# Minibinder variants against a COQ9 C-terminal domain-containing protein

The target is a COQ9 C-terminal domain-containing protein from Alphaproteobacteria.

Target sequence: MQDIKVKDDILLATLPNVVFDGWTDAVIESGAIEAGFDASMAVRAFPDGVNDILAHFADYINRRMATELVDQDLSEKGIGHRLEIAMRVRLAIEAPYREAVRKAMSYYAMPQHAPQGVQVVWKAVDEMWWGCGDDAVDFNYYTKRASLAAVYSATMVYWLNDDSENQEETILFYRRRLIDVVNAVKTRKKIFSKLEDVFCKLGGRQMANGLIKR

Starting binder: QLEYEEELADSAVDIAMELGEVESSPDGDPAYAAFLEARLDRHLAAYQAAVDGDLTEEAFNATMRS

The predicted pose of the binder on its target:
Amino acid sequence: MQDIKVKDDILLATLPNVVFDGWTDAVIESGAIEAGFDASMAVRAFPDGVNDILAHFADYINRRMATELVDQDLSEKGIGHRLEIAMRVRLAIEAPYREAVRKAMSYYAMPQHAPQGVQVVWKAVDEMWWGCGDDAVDFNYYTKRASLAAVYSATMVYWLNDDSENQEETILFYRRRLIDVVNAVKTRKKIFSKLEDVFCKLGGRQMANGLIKR
Amino acid sequence: QLEYEEELADSAVDIAMELGEVESSPDGDPAYAAFLEARLDRHLAAYQAAVDGDLTEEAFNATMRS
Repeated sequence: MQDIKVKDDILLATLPNVVFDGWTDAVIESGAIEAGFDASMAVRAFPDGVNDILAHFADYINRRMATELVDQDLSEKGIGHRLEIAMRVRLAIEAPYREAVRKAMSYYAMPQHAPQGVQVVWKAVDEMWWGCGDDAVDFNYYTKRASLAAVYSATMVYWLNDDSENQEETILFYRRRLIDVVNAVKTRKKIFSKLEDVFCKLGGRQMANGLIKR
Repeated sequence: QLEYEEELADSAVDIAMELGEVESSPDGDPAYAAFLEARLDRHLAAYQAAVDGDLTEEAFNATMRS
């Protein structure tokens, strides 16, 4: 309903106060006033309060990442390299707001807020795949997003305490966790292949085959 | 060793993605899937050697050509 620029202005004015005041409806109101709006604009821009401004914060980061990835000229790089570049770009954008991100993650750790936290992570990961040129909605769409969401979530937790130059320790962590996923998928396929062989000897081959390939 | 680790991780992810596409396609060629799986095994082994600090430049170059 409200203009993206109005929401961005309020968000950016709110972020410095989150470090001291946390994510609250009051901090959004203060941010609206500091951005040059009256107090009622906080509720008009963010009708669901903290839930809405946190969703917008995630959208703001996603939009900045998408712009930066266009500028990177990824056409000659493989998908693994593109995903790492996307992760680096995202961390660089979030670095000035690390304490606000820490408090957002604490908010989403509450069970009543966890479903929105999952949506925020999913949208971030979806944007990373889009920025890397994977726009197909195919059979692997959900598997690719779910796998990266797990790696992304672990990486963001690790990043909160990483003081290395250019987040290099976090990028090393990300890389190793991504390979852990590749290895886990291989191991699971081997286990299901052995179970399928047993089912085939018992006459259940066609059903087991369909299940394993997923 | 960190440069090898980066390149091998990137290549392993690429191979794993392509293998997944071939395996999930009804038209996927099982021989090509087997080729990709063998290639993935080699790149993951080289990756682990790089993590362990044991990967030579000769082995890295041989793996990346395969």

All structures and binding effects here are computed predictions, not experimental measurements.

## Candidate 1: E23D

Binder E23 forms a salt bridge with target K189. Shortening it to aspartate leaves predicted affinity about the same, so the starting design remains the running best. D23 keeps the bridge and binder E37 gains one to the same lysine, suggesting that either acid can reach.

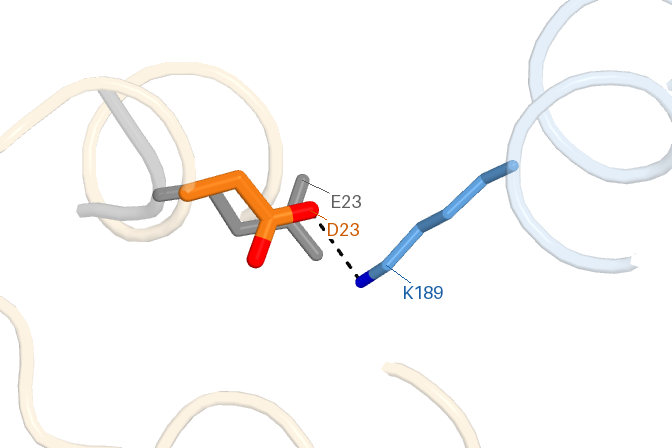
E23D beside target K189, with the old side chain gray, the new one orange and the target blue. Dashes in these pictures mark polar contacts in a single prediction; the text goes by what most predictions agree on, which may be fewer bonds.

## Candidate 2: A9S/Y47F

Binder A9 rests against target R175 and I179, and Y47 meets I179 from the binder's second helix. With A9S/Y47F, predicted affinity rises, and both mutations are carried forward. S9 keeps alanine's contacts, while F47 and binder V51 now touch target R176, and binder E6 gains a salt bridge to R175. Removing the tyrosine hydroxyl may let the second helix settle closer, though neither mutation is tested alone.

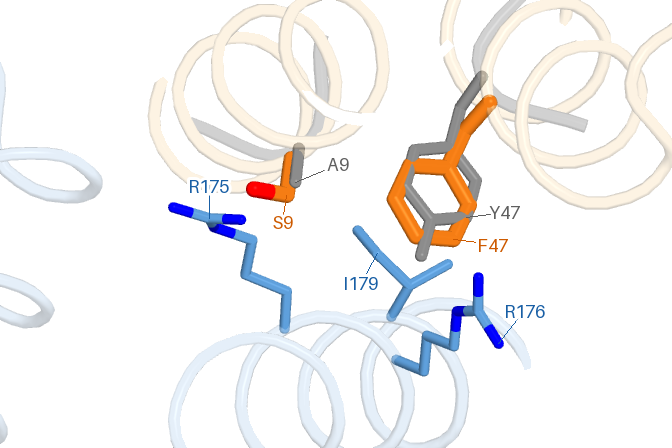
A9S and Y47F with target R175, R176 and I179.

## Candidate 3: E5F/D14H

Binder E5 pairs with target R176, while D14 touches target G78 and hydrogen-bonds to the backbone of I79 and G80. E5F/D14H is predicted to bind far worse. No reliable bound structure emerges. The likely cost is losing a salt bridge, an aspartate suited to capping the start of a target helix, or both.

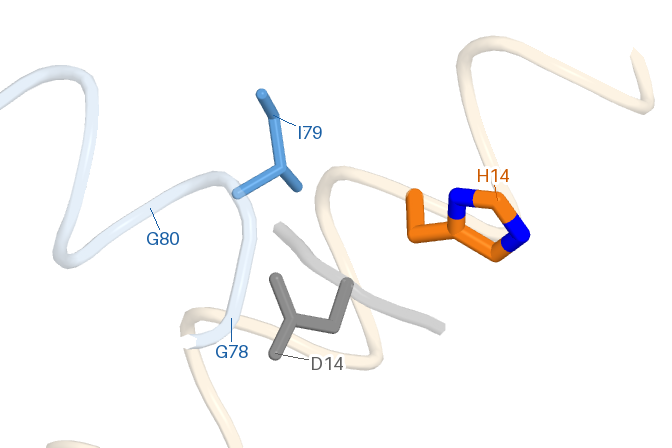
D14H beside target G78, I79 and G80.

## Candidate 4: S9D/L44Q

Binder S9 touches target R175 and I179, and L44 lies across target I179, V182, N183 and K186. The calculation strongly disfavors S9D/L44Q and cannot place the binder with confidence. Both mutations add polarity near I179, where shedding water is probably costly.

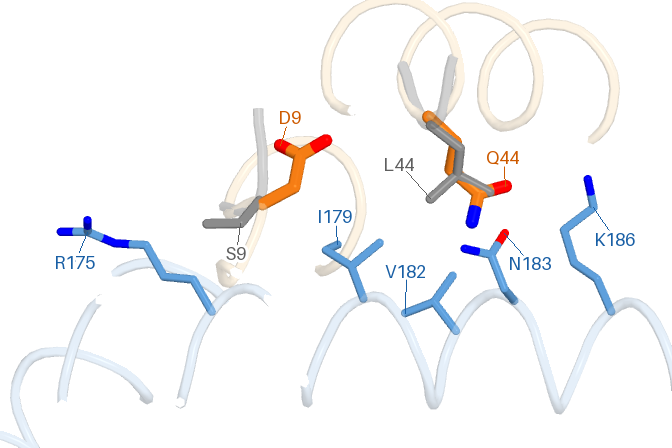
S9D and L44Q laid onto the earlier design's pose, with target R175, I179, V182, N183 and K186.

## Candidate 5: L2F/F47Y

Binder L2 contacts target L172, and F47 contacts target R176 and I179. Predicted binding is weaker with L2F/F47Y. F2 only grazes target L172 and R175, while Y47 and binder V51 both lose R176. This fits a preference for phenylalanine at 47, although the loose fit of F2 may contribute.

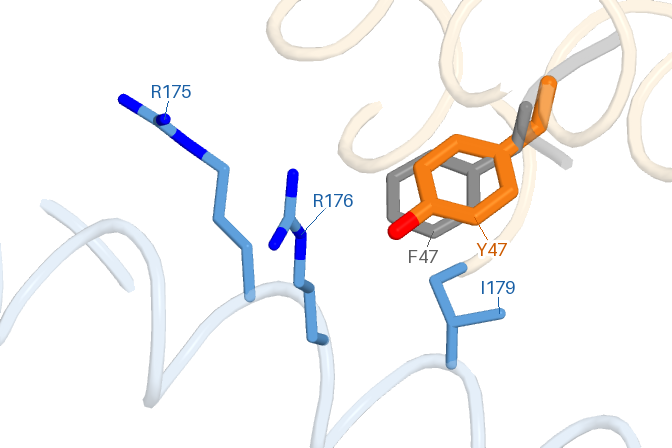
F47Y near target R175, R176 and I179.

## Candidate 6: E6N/D14S

Binder E6 bridges to target R175 close to the like-charged E84, and D14 holds the target backbone at I79 and G80. E6N/D14S comes out behind in the prediction. N6 touches R175 without a salt bridge, S14 bonds only to I79, and binder V13 loses target L178. A new hydrogen bond from binder D10 to the target H81 backbone apparently fails to compensate.

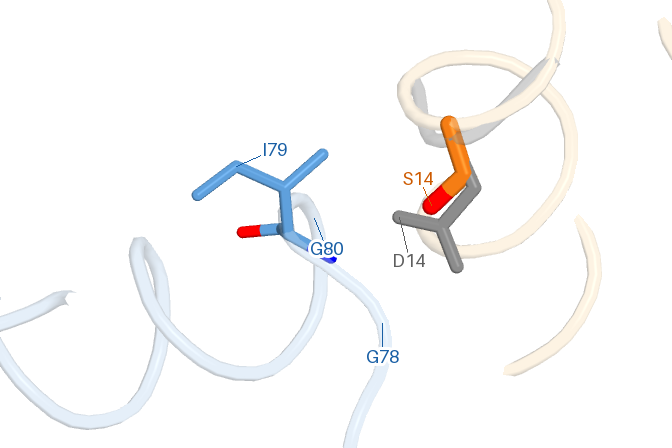
D14S with target G78, I79 and G80.

## Candidate 7: D10G

Binder D10 sits against target G80 and H81, near acidic E84. Replacing it with glycine makes little difference to predicted binding, and the running best stands. G10 makes only faint contact, and binder V13 loses target L178. Relief of charge repulsion may offset the lost packing.

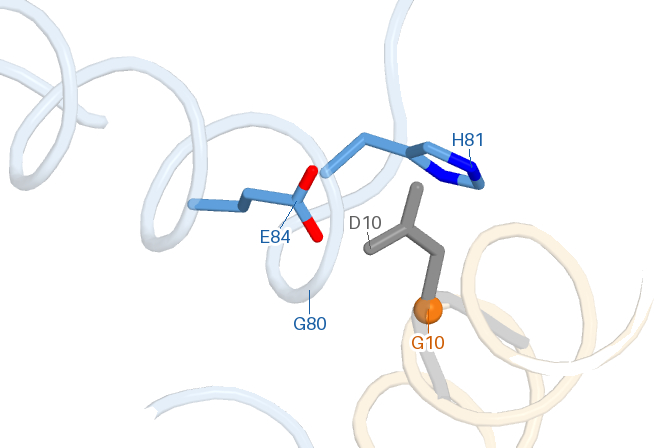
D10G facing target G80, H81 and E84.

## Candidate 8: L40Y/V51W

On the binder's second helix, L40 meets target V182 and K186, and V51 meets target R176. Predicted affinity falls sharply with L40Y/V51W. The binding geometry is uncertain, but one or both large rings may crowd the interface.

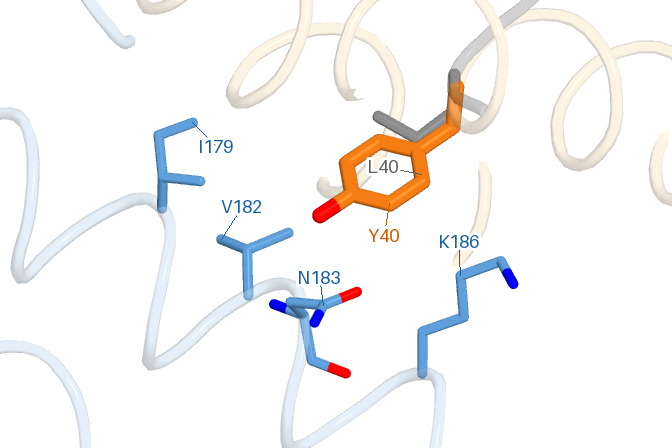
L40Y among target I179, V182, N183 and K186.

## Candidate 9: S9Q

Glutamine replaces binder S9, which lies against target R175 and I179. Predicted binding is much weaker. Q9 touches the same residues, binder D10 gains a hydrogen bond to the target H81 backbone, and binder V13 loses target L178. These shifts hardly explain so large a drop, though the site may simply need a small residue.

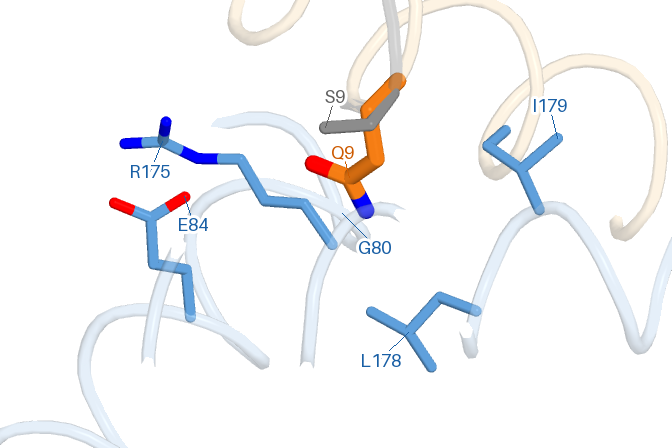
S9Q with target G80, E84, R175, L178 and I179.

## Candidate 10: E6R/S24A

Binder E6 pairs with target R175 near E84, while S24 just brushes target F139 and N140. E6R/S24A comes out about level in the prediction and is not kept. R6 still touches R175, now as a like charge, and A24 rests on F139. Exchanging one repulsion for another may contribute to the even result.

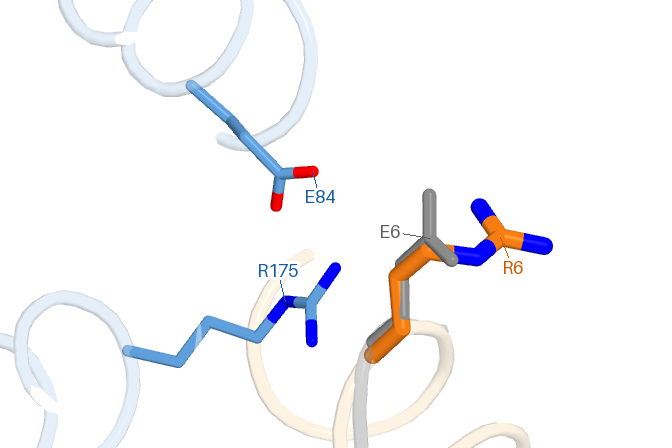
E6R with target E84 and R175.

## Candidate 11: D41N/V51K

Binder D41 forms a salt bridge with target K186, and V51 touches target R176. Predicted affinity holds roughly steady with D41N/V51K, leaving the running best unchanged. N41 hydrogen-bonds to K186, and K51 retains the R176 contact despite the nearby positive charge of target R177. Keeping both partners may explain the tolerance.

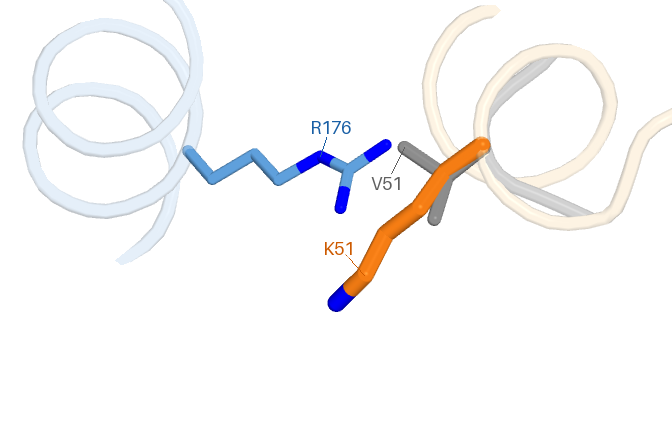
V51K beside target R176.

## Candidate 12: E6R/E37D

Binder E6 and E37 form salt bridges with target R175 and K189, respectively. E6R/E37D is favored by the calculation and becomes the running best. R6 again lies against R175, while D37 switches partners to target K186. Since E6R gives no net gain alongside S24A, the new bridge is a plausible contributor, but neither mutation is isolated.

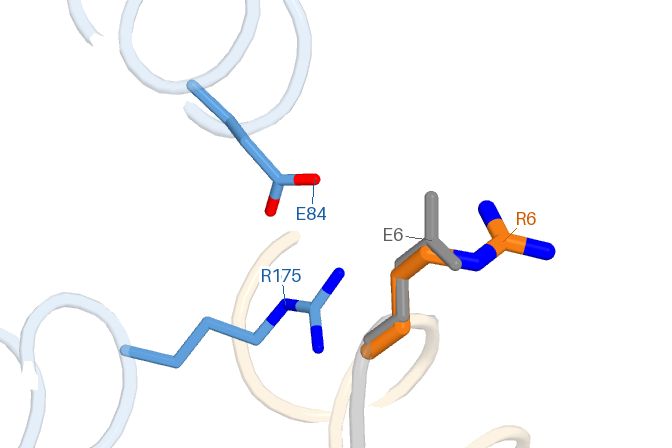
E6R near target E84 and R175.

## Candidate 13: E5R/L40I

Binder E5 pairs with target R176, and L40 lies against target V182 and K186. E5R/L40I falls far behind in the prediction, with no dependable model of the complex. Arginine probably repels R176, and isoleucine, which branches closer to the backbone, may fit leucine's space poorly.

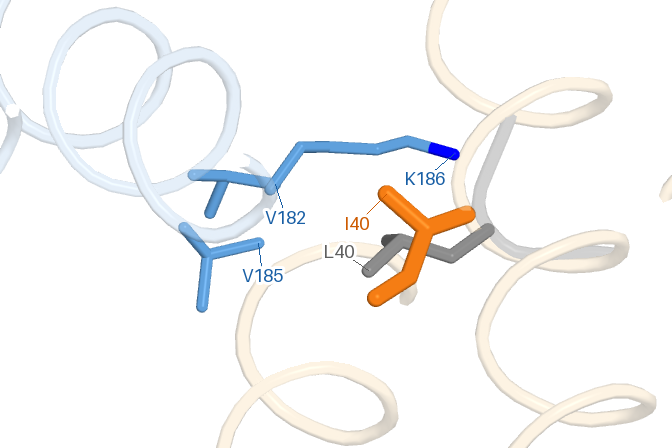
L40I with target V182, V185 and K186.

## Candidate 14: V13A/A16I

Binder V13 contacts target G80 and L178, while A16 lightly touches target V182. With V13A/A16I, predicted affinity drops steeply. The binder's placement is unresolved, but shrinking one side chain could leave a cavity while enlarging the other causes crowding.

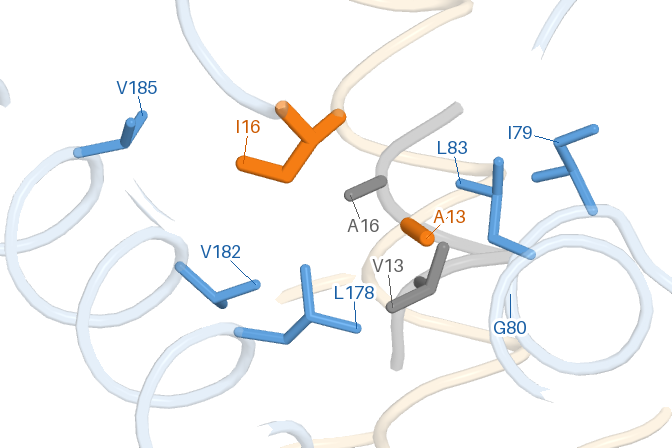
V13A and A16I among target I79, G80, L83, L178, V182 and V185.

## Candidate 15: D10Y

Tyrosine replaces binder D10, which touches target G80 and H81 near the negative charge of E84. This candidate is predicted to bind better and becomes the running best. Y10 keeps both contacts, lies against E84 and hydrogen-bonds to it. Glycine also removes the charge but brings no gain, so the added interactions probably matter.

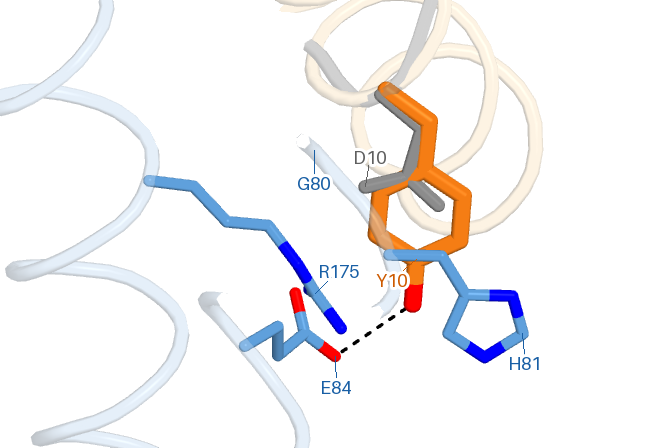
D10Y with target G80, H81, E84 and R175.

## Candidate 16: D37Y

Binder D37 forms a salt bridge with target K186. Predicted binding is essentially unchanged by D37Y, which is not carried forward. Y37 leans on the same lysine, suggesting that packing can stand in for charge pairing here.

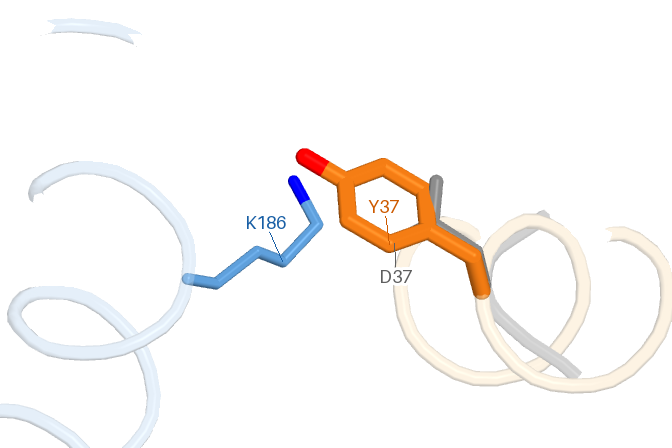
D37Y beside target K186.

## Candidate 17: E5Q/Y10K

Binder E5 bridges to target R176, and Y10 engages target G80, H81 and E84. E5Q/Y10K is heavily disfavored by the calculation. Q5 finds no lasting partner. K10 keeps G80 and hydrogen-bonds to H81 but loses E84, and binder V13 loses target L178. Either mutation could account for much of the decline.

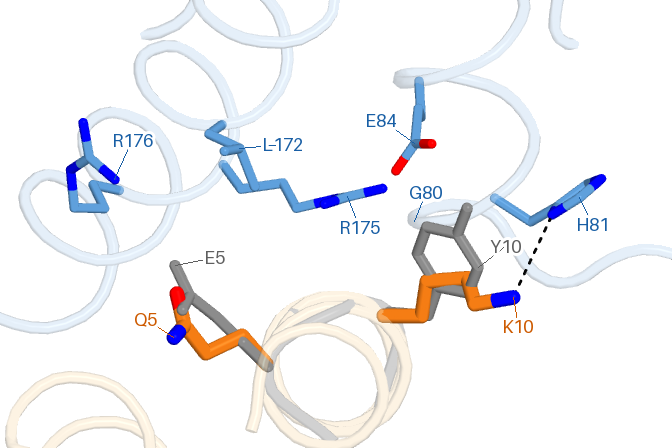
E5Q and Y10K with target G80, H81, E84, L172, R175 and R176.

## Final design: E6R/A9S/D10Y/E37D/Y47F

Candidate 15 is the best overall, with far stronger predicted binding than the starting design.

Final sequence: QLEYERELSYSAVDIAMELGEVESSPDGDPAYAAFLDARLDRHLAAFQAAVDGDLTEEAFNATMRS

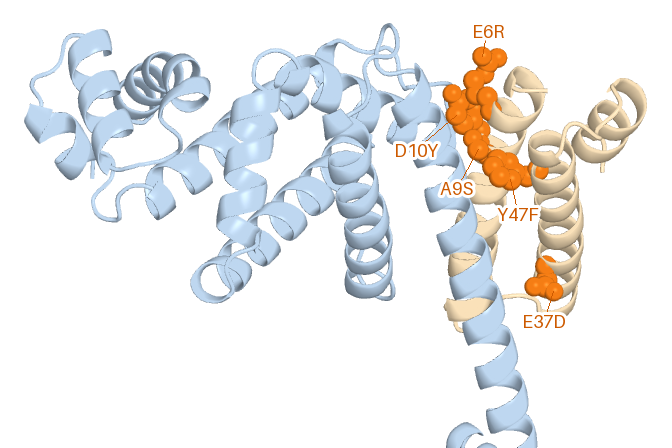
The final complex, with the target pale blue, the binder pale orange and side chains that differ from the start as orange spheres.

## What the target wants from a binder

The predictions favor a closely fitted nonpolar core against target L178, I179 and V182, supplied by binder V13, A16, L40, L44 and F47. Binder position 9 appears to need a small side chain such as serine or alanine. Binder M17 contacts target I79, W129 and K144, but its importance is untested.

Around this core, the calculation favors glutamate at binder position 5 for target R176, aspartate at 14 for the target I79 and G80 backbone, and tyrosine at 10 for target E84. Binder positions 6, 23, 24, 37 and 41 seem more permissive, with aspartate or tyrosine at 37 both reaching target K186.

The predictions argue most directly against glutamine at binder position 9. From paired mutations, and so less certainly, they also argue against removing the acids at 5 and 14, placing large rings at 2, 40 or 51, and reshaping the core or making it more polar.